An antibody Fv against a BON domain-containing protein from Caldilineaceae bacterium

The surface that the binder covers takes in a charged loop, a short tryptophan-bearing helix, the end of another helix, and a strand with the turn that follows it. It belongs to a BON domain-containing protein from Caldilineaceae bacterium, and the sequence used may be one domain of that protein. All structures here are computed, and every change in binding is a prediction rather than a measurement.

Target: MKQIDNLSRDGPTWYRITIQGRLDPQWSAWFDGLTIRCDGDGRTVLEGPIADQPALHGVIKKIRNLGLPLLTVTPVDGDETA

Starting design: VH: QVQLQQSDAELVKPGASVKISCKASGYGSLIFFFHWAKQKPEQGLEWIGYILNDGDPLKYNEKFKGKATLTADKSSSTAYMQLNSLTSEDSAVYFCKRSPQDHWGQGTTLTVSS VL: DIQMTQSPASLSVSVGETVTITCRASENIKGWLAWYQQKQGKSPQLLVYAASSLEDGVPSRFSGSGSGTQYSLKINSLQSEDFGSYYCQHSDKTPHTFGGGTRLEIK

Numbering is sequential along each chain and follows no antibody scheme. Binder residues are called heavy-chain or light-chain; all others are the target's. Initially, the heavy chain covers target Gln26, Trp27, Trp30 and Asn65 to Leu68, while the light chain lies over Arg22 to Pro25, Ile36 to Cys38, and Gly42. Each step mutates the current lead, at first the starting design, and is compared with it.

The first step changes heavy-chain serine 29 to isoleucine and aspartate 102 to arginine, for a large predicted loss. Heavy-chain Ser29 had rested on target Leu66, and Asp102 in CDR-H3 had grazed target Arg22. The variant cannot be placed reliably, so its contacts are unknown, although repulsion between the arginines is a plausible cause.

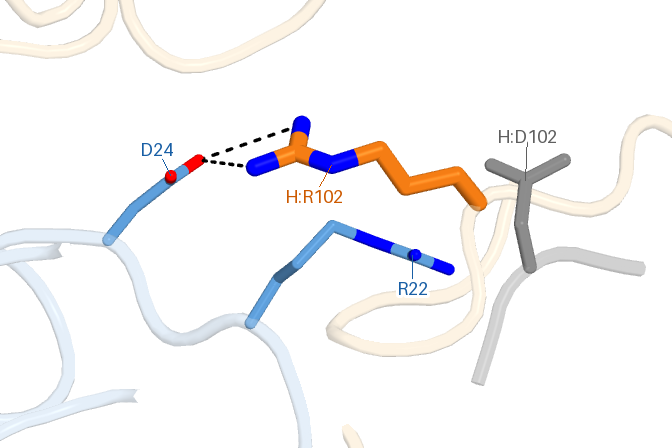
Heavy-chain aspartate 102 to arginine near target Arg22 and Asp24, with the old side chain gray, the new one orange and target residues blue. In every panel, a dashed line is a polar contact in that particular model; the text follows the consensus of the predictions, so the two can differ.

Heavy-chain tyrosine 50 to serine with light-chain tryptophan 32 to leucine also brings a large predicted loss. The serine hardly reaches target Gln26, on which the tyrosine packed. In CDR-L1, the tryptophan spanned target Leu23 to Pro25 and Ile36 to Cys38, whereas leucine keeps only Pro25. A flat ring seems better suited to bridging these segments.

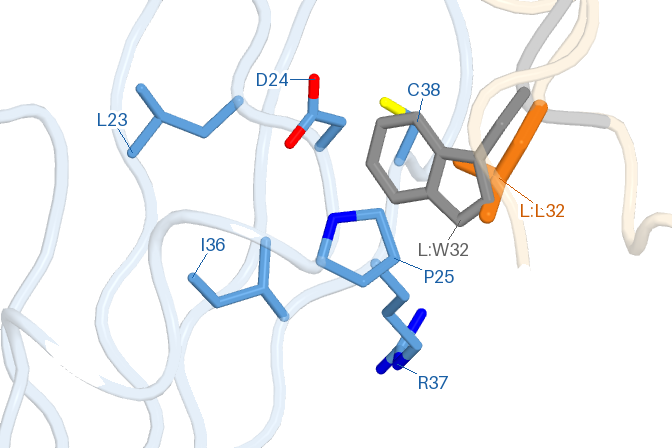
Light-chain tryptophan 32 to leucine, with target Leu23 to Pro25 and Ile36 to Cys38.

Changing heavy-chain isoleucine 31 to methionine and serine 99 to aspartate yields a predicted gain. In CDR-H1, methionine retains the packing on target Trp30 and the backbone hydrogen bond to Asn65, but gives up packing on Trp27, Asn65 and Leu66. In CDR-H3, aspartate hydrogen-bonds to target Gln26 and Trp27, which serine only brushed. These bonds may outweigh the like charge of nearby Asp24, though neither mutation is tested alone. Both enter the current lead.

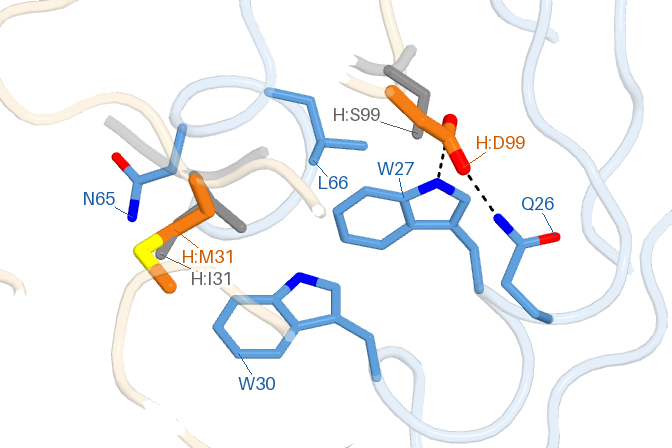
Heavy-chain isoleucine 31 to methionine and serine 99 to aspartate, with target Gln26, Trp27, Trp30, Asn65 and Leu66.

A step taking heavy-chain aspartate 99 to tyrosine and aspartate 102 to valine produces a large predicted loss. The tyrosine packs widely and bonds to target Asp24, but the aspartate's bonds to Gln26 and Trp27 vanish. Valine cannot replace the salt bridge that heavy-chain Asp102 makes with target Arg22 in the current lead, and light-chain Tyr36 loses its bond to that arginine too. Added packing apparently does not repay these polar contacts.

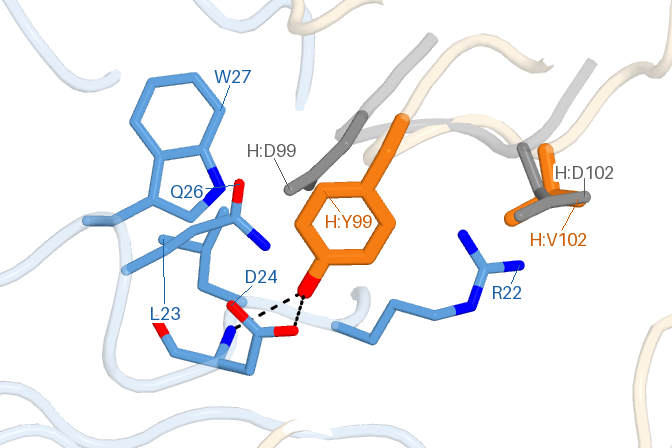
Heavy-chain aspartate 99 to tyrosine and aspartate 102 to valine, with target Arg22 to Asp24, Gln26 and Trp27.

With heavy-chain leucine 30 to alanine, light-chain tryptophan 32 to isoleucine and light-chain tyrosine 49 to asparagine, the predicted loss is again large. Alanine withdraws from target Asn65, and isoleucine holds only Pro25. The asparagine, a framework residue, gives up the tyrosine's packing on target Gly21, Arg22 and Gly42. A new salt bridge from light-chain Glu55 to Arg22 appears insufficient compensation.

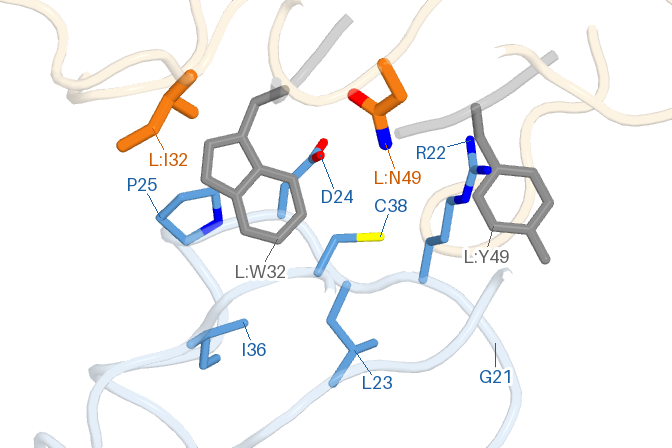
Light-chain tryptophan 32 to isoleucine and tyrosine 49 to asparagine, with target Gly21 to Pro25, Ile36 and Cys38.

Heavy-chain methionine 31 to histidine and glutamine 101 to tryptophan together give a predicted loss. Histidine preserves the contacts with target Trp30 and Asn65. Tryptophan keeps those with Gly67 and Leu68, adding packing on Gly67 and a bond to the Leu66 backbone. The contacts do not explain this result.

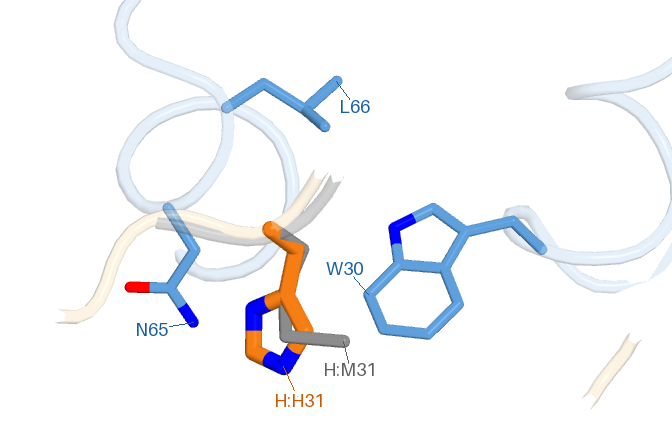
Heavy-chain methionine 31 to histidine, with target Trp30, Asn65 and Leu66.

Light-chain glycine 31 to lysine, paired with tryptophan 32 to phenylalanine, leads to a predicted gain. Lysine supplies a side chain that lies against target Cys38, which glycine scarcely met. Phenylalanine lets go of Leu23 but still joins Asp24 and Pro25 to the strand, suggesting that a single ring is enough. Both mutations are carried forward.

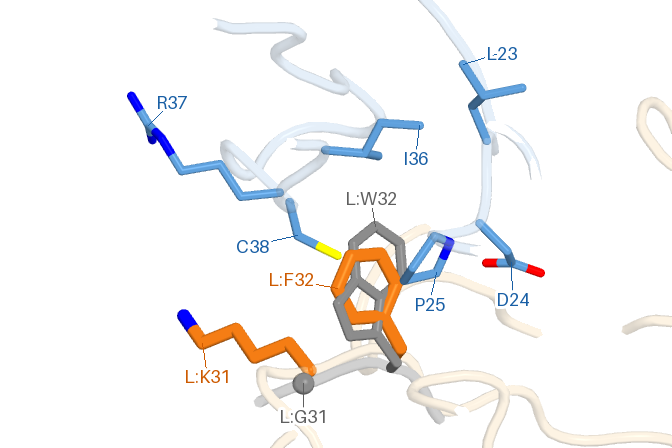
Light-chain glycine 31 to lysine and tryptophan 32 to phenylalanine, with target Leu23 to Pro25 and Ile36 to Cys38.

Mutating heavy-chain tyrosine 50 to lysine and light-chain phenylalanine 32 to valine causes a large predicted loss. Lysine makes little contact with target Gln26. Valine, like leucine and isoleucine before it, keeps Pro25 and misses the strand, strengthening the inference that this position needs a ring.

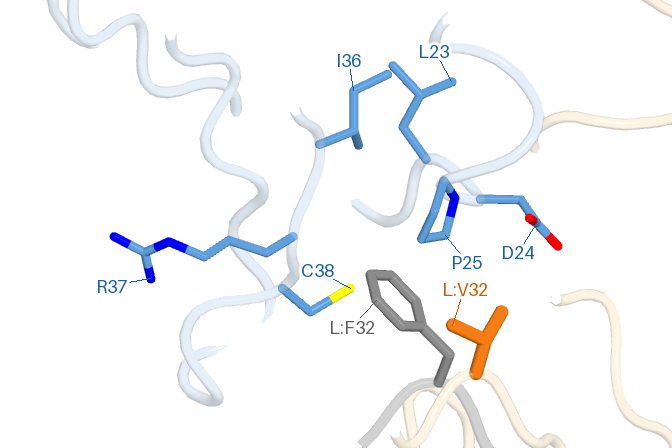
Light-chain phenylalanine 32 to valine, with target Leu23 to Pro25 and Ile36 to Cys38.

Heavy-chain tyrosine 50 to proline with light-chain serine 91 to threonine leaves predicted binding about level, and the current lead stays. In CDR-L3, threonine keeps the hydroxyl and the hydrogen bond to target Asp24. Proline largely gives up Gln26, so heavy-chain Tyr50 looks dispensable, and light-chain position 32 becomes the likelier source of the earlier paired losses.

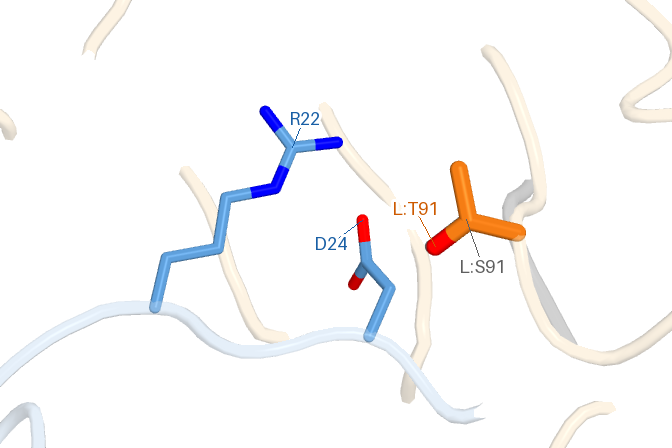
Light-chain serine 91 to threonine, with target Arg22 and Asp24.

The step changing heavy-chain phenylalanine 33 to tyrosine and aspartate 99 to serine ends in a large predicted loss. Both original residues engaged target Gln26 and Trp27, by packing and hydrogen bonding respectively. No dependable arrangement emerges for the variant, so its contacts offer no explanation.

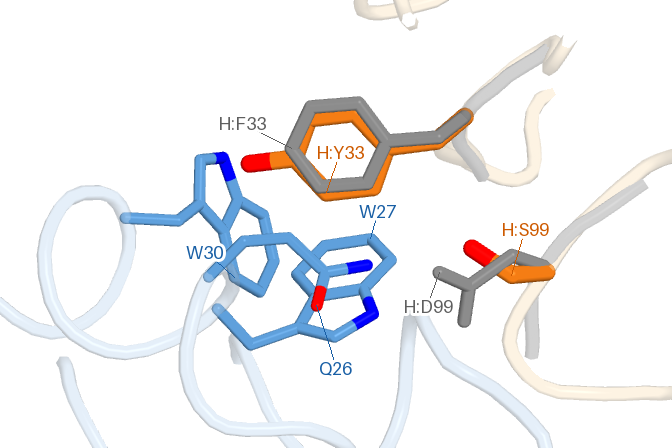
Heavy-chain phenylalanine 33 to tyrosine and aspartate 99 to serine, laid onto the earlier design's pose, with target Gln26, Trp27 and Trp30.

Light-chain lysine 30 to phenylalanine, tyrosine 49 to valine and serine 53 to leucine combine for a large predicted loss. Lysine had only skimmed target Cys38, and phenylalanine finds no lasting partner. Valine keeps Arg22 but loses Gly21 and Gly42, while leucine has no hydroxyl to continue the serine's bond to the Gly42 backbone. The light chain's looser hold on these loops may be responsible.

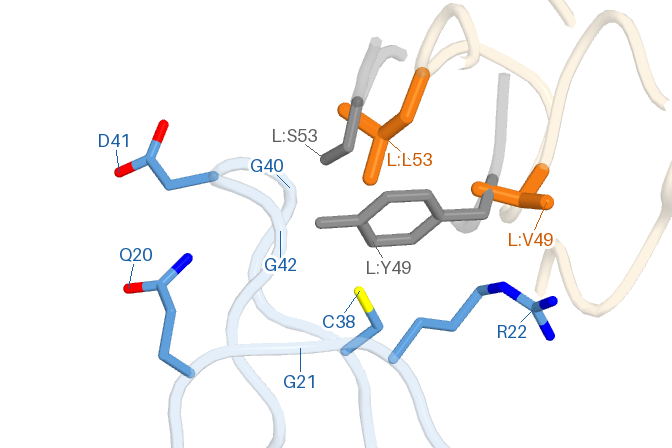
Light-chain tyrosine 49 to valine and serine 53 to leucine, with target Gln20 to Arg22, Cys38 and Gly40 to Gly42.

From heavy-chain leucine 30 to threonine and light-chain alanine 34 to glutamate comes a large predicted loss. Threonine exchanges packing on target Asn65 for a backbone bond. Glutamate forms a salt bridge with target Arg22, which alanine hardly reached, but sits near Asp24, and light-chain Tyr36 loses its bond to Arg22. The new acid may cost more than its ion pair returns.

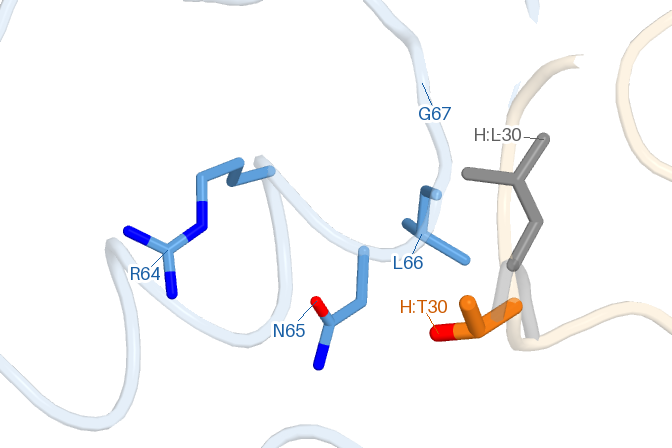
Heavy-chain leucine 30 to threonine, with target Arg64 to Gly67.

Heavy-chain leucine 30 to methionine, heavy-chain phenylalanine 32 to valine and light-chain lysine 31 to tyrosine make no appreciable predicted difference and are not retained. Methionine shifts the packing from target Asn65 to Leu66, and valine remains marginal to Trp27, as phenylalanine was. Tyrosine keeps Cys38 and adds Gly40, so the lysine's charge seems inessential.

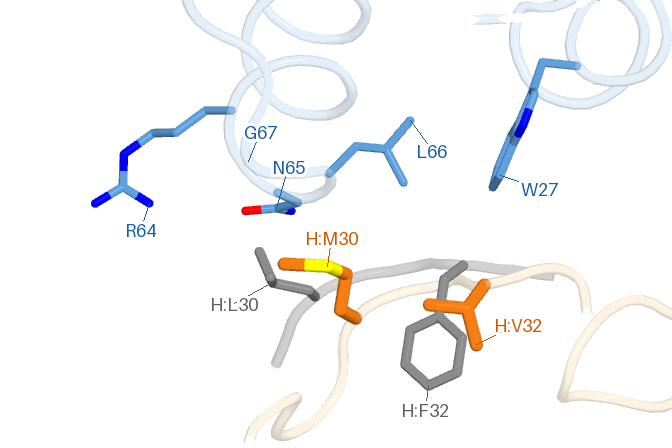
Heavy-chain leucine 30 to methionine and phenylalanine 32 to valine, with target Trp27 and Arg64 to Gly67.

Heavy-chain phenylalanine 33 to tyrosine with light-chain phenylalanine 32 to tryptophan is also predicted to be neutral, and the current lead is unchanged. Tyrosine keeps the packing on target Gln26 and Trp27 and adds a bond to the Gln26 backbone, while tryptophan regains Leu23. Since this tyrosine is tolerated here, removing heavy-chain Asp99 more probably caused the earlier loss, although the starting design could be placed with serine there.

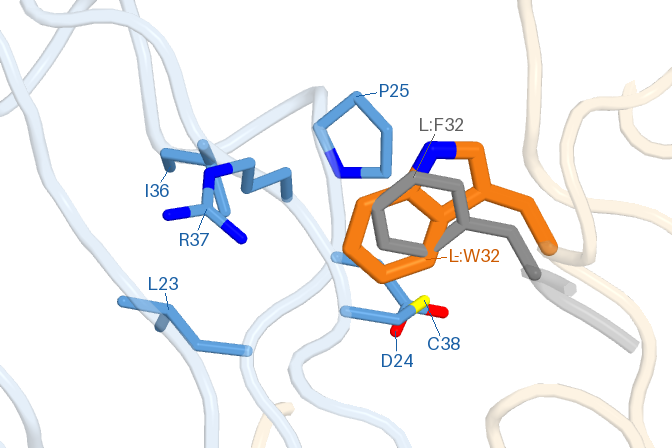
Light-chain phenylalanine 32 to tryptophan, with target Leu23 to Pro25 and Ile36 to Cys38.

Taking heavy-chain serine 29 to aspartate, heavy-chain phenylalanine 32 to glycine and light-chain serine 53 to threonine delivers a predicted gain. Aspartate grazes target Asn65, where serine no longer had a steady partner, and glycine remains marginal to Trp27. In CDR-L2, threonine keeps the bond to the Gly42 backbone and adds packing, plausibly through its methyl group. Heavy-chain Leu30 and Met31 gain contact with target Gly67 and Trp27 respectively, while CDR-H3 loses some around Leu66 to Leu68. No single mutation can be credited, and all three join the current lead.

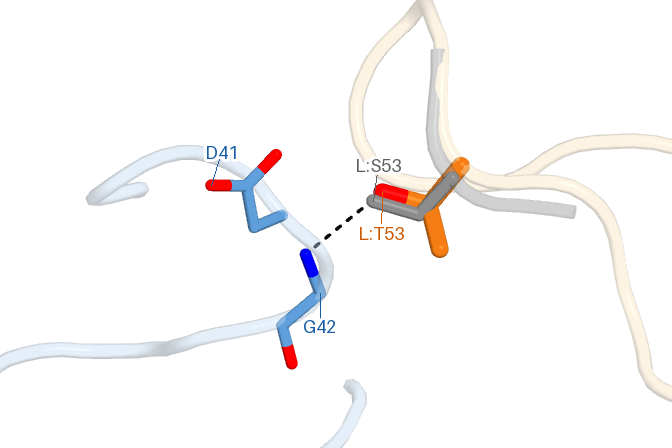
Light-chain serine 53 to threonine, with target Asp41 and Gly42.

Heavy-chain methionine 31 to isoleucine and light-chain phenylalanine 32 to tyrosine result in a predicted loss. Isoleucine keeps the methionine's contacts and adds packing on target Asn65. Tyrosine trades packing on Ile36 and Arg37 for bonds to the Ile36 and Cys38 backbone, and light-chain Lys31 leaves Cys38. The hydroxyl may disturb the ring's seating, but the isoleucine could also contribute.

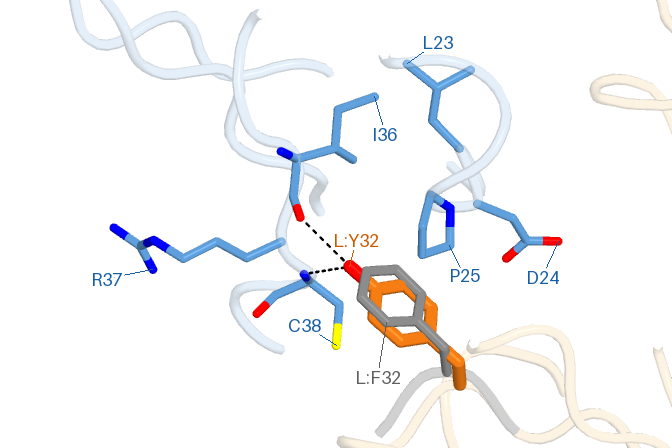
Light-chain phenylalanine 32 to tyrosine, with target Leu23 to Pro25 and Ile36 to Cys38.

The best design overall carries heavy-chain Asp29, Met31, Gly32 and Asp99 with light-chain Lys31, Phe32 and Thr53. Its interface is modelled with confidence, and its predicted gain over the starting design is large.

Final design: VH: QVQLQQSDAELVKPGASVKISCKASGYGDLMGFFHWAKQKPEQGLEWIGYILNDGDPLKYNEKFKGKATLTADKSSSTAYMQLNSLTSEDSAVYFCKRDPQDHWGQGTTLTVSS VL: DIQMTQSPASLSVSVGETVTITCRASENIKKFLAWYQQKQGKSPQLLVYAASTLEDGVPSRFSGSGSGTQYSLKINSLQSEDFGSYYCQHSDKTPHTFGGGTRLEIK

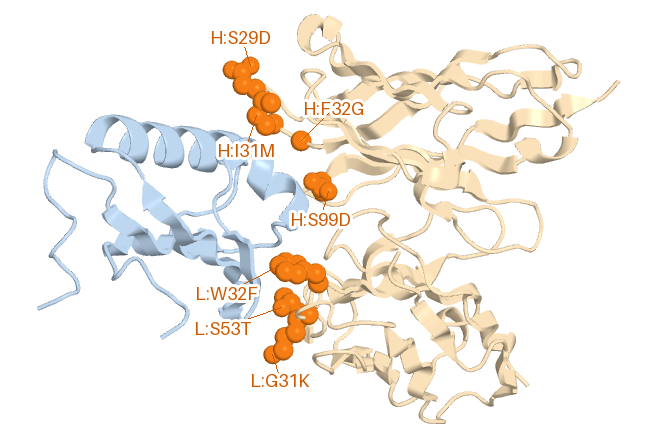
The whole final complex, with the target pale blue, the binder pale orange and side chains that differ from the start as orange spheres.

On the light chain, the predictions favor phenylalanine or tryptophan at position 32, bridging target Asp24 and Pro25 to the strand, with a substantial neighbor at 31 against Cys38. They also favor Tyr49 over target Arg22, and small hydroxyl side chains at 53 and 91 for Gly42 and Asp24. On the heavy chain, they favor aspartates at 99 and 102, the former bonding to target Gln26 and Trp27 and the latter pairing with Arg22, which light-chain Tyr36 also holds. Leucine or methionine at heavy-chain 30, methionine at 31 and a ring at 33 suit the target's helices, while heavy-chain 32 and 50 appear permissive.

Because mutations always come in groups, these preferences remain inferences. The predictions argue most consistently against an aliphatic residue at light-chain 32, and also against removing either CDR-H3 aspartate, shrinking light-chain Tyr49 or placing glutamate at light-chain 34, beside target Asp24.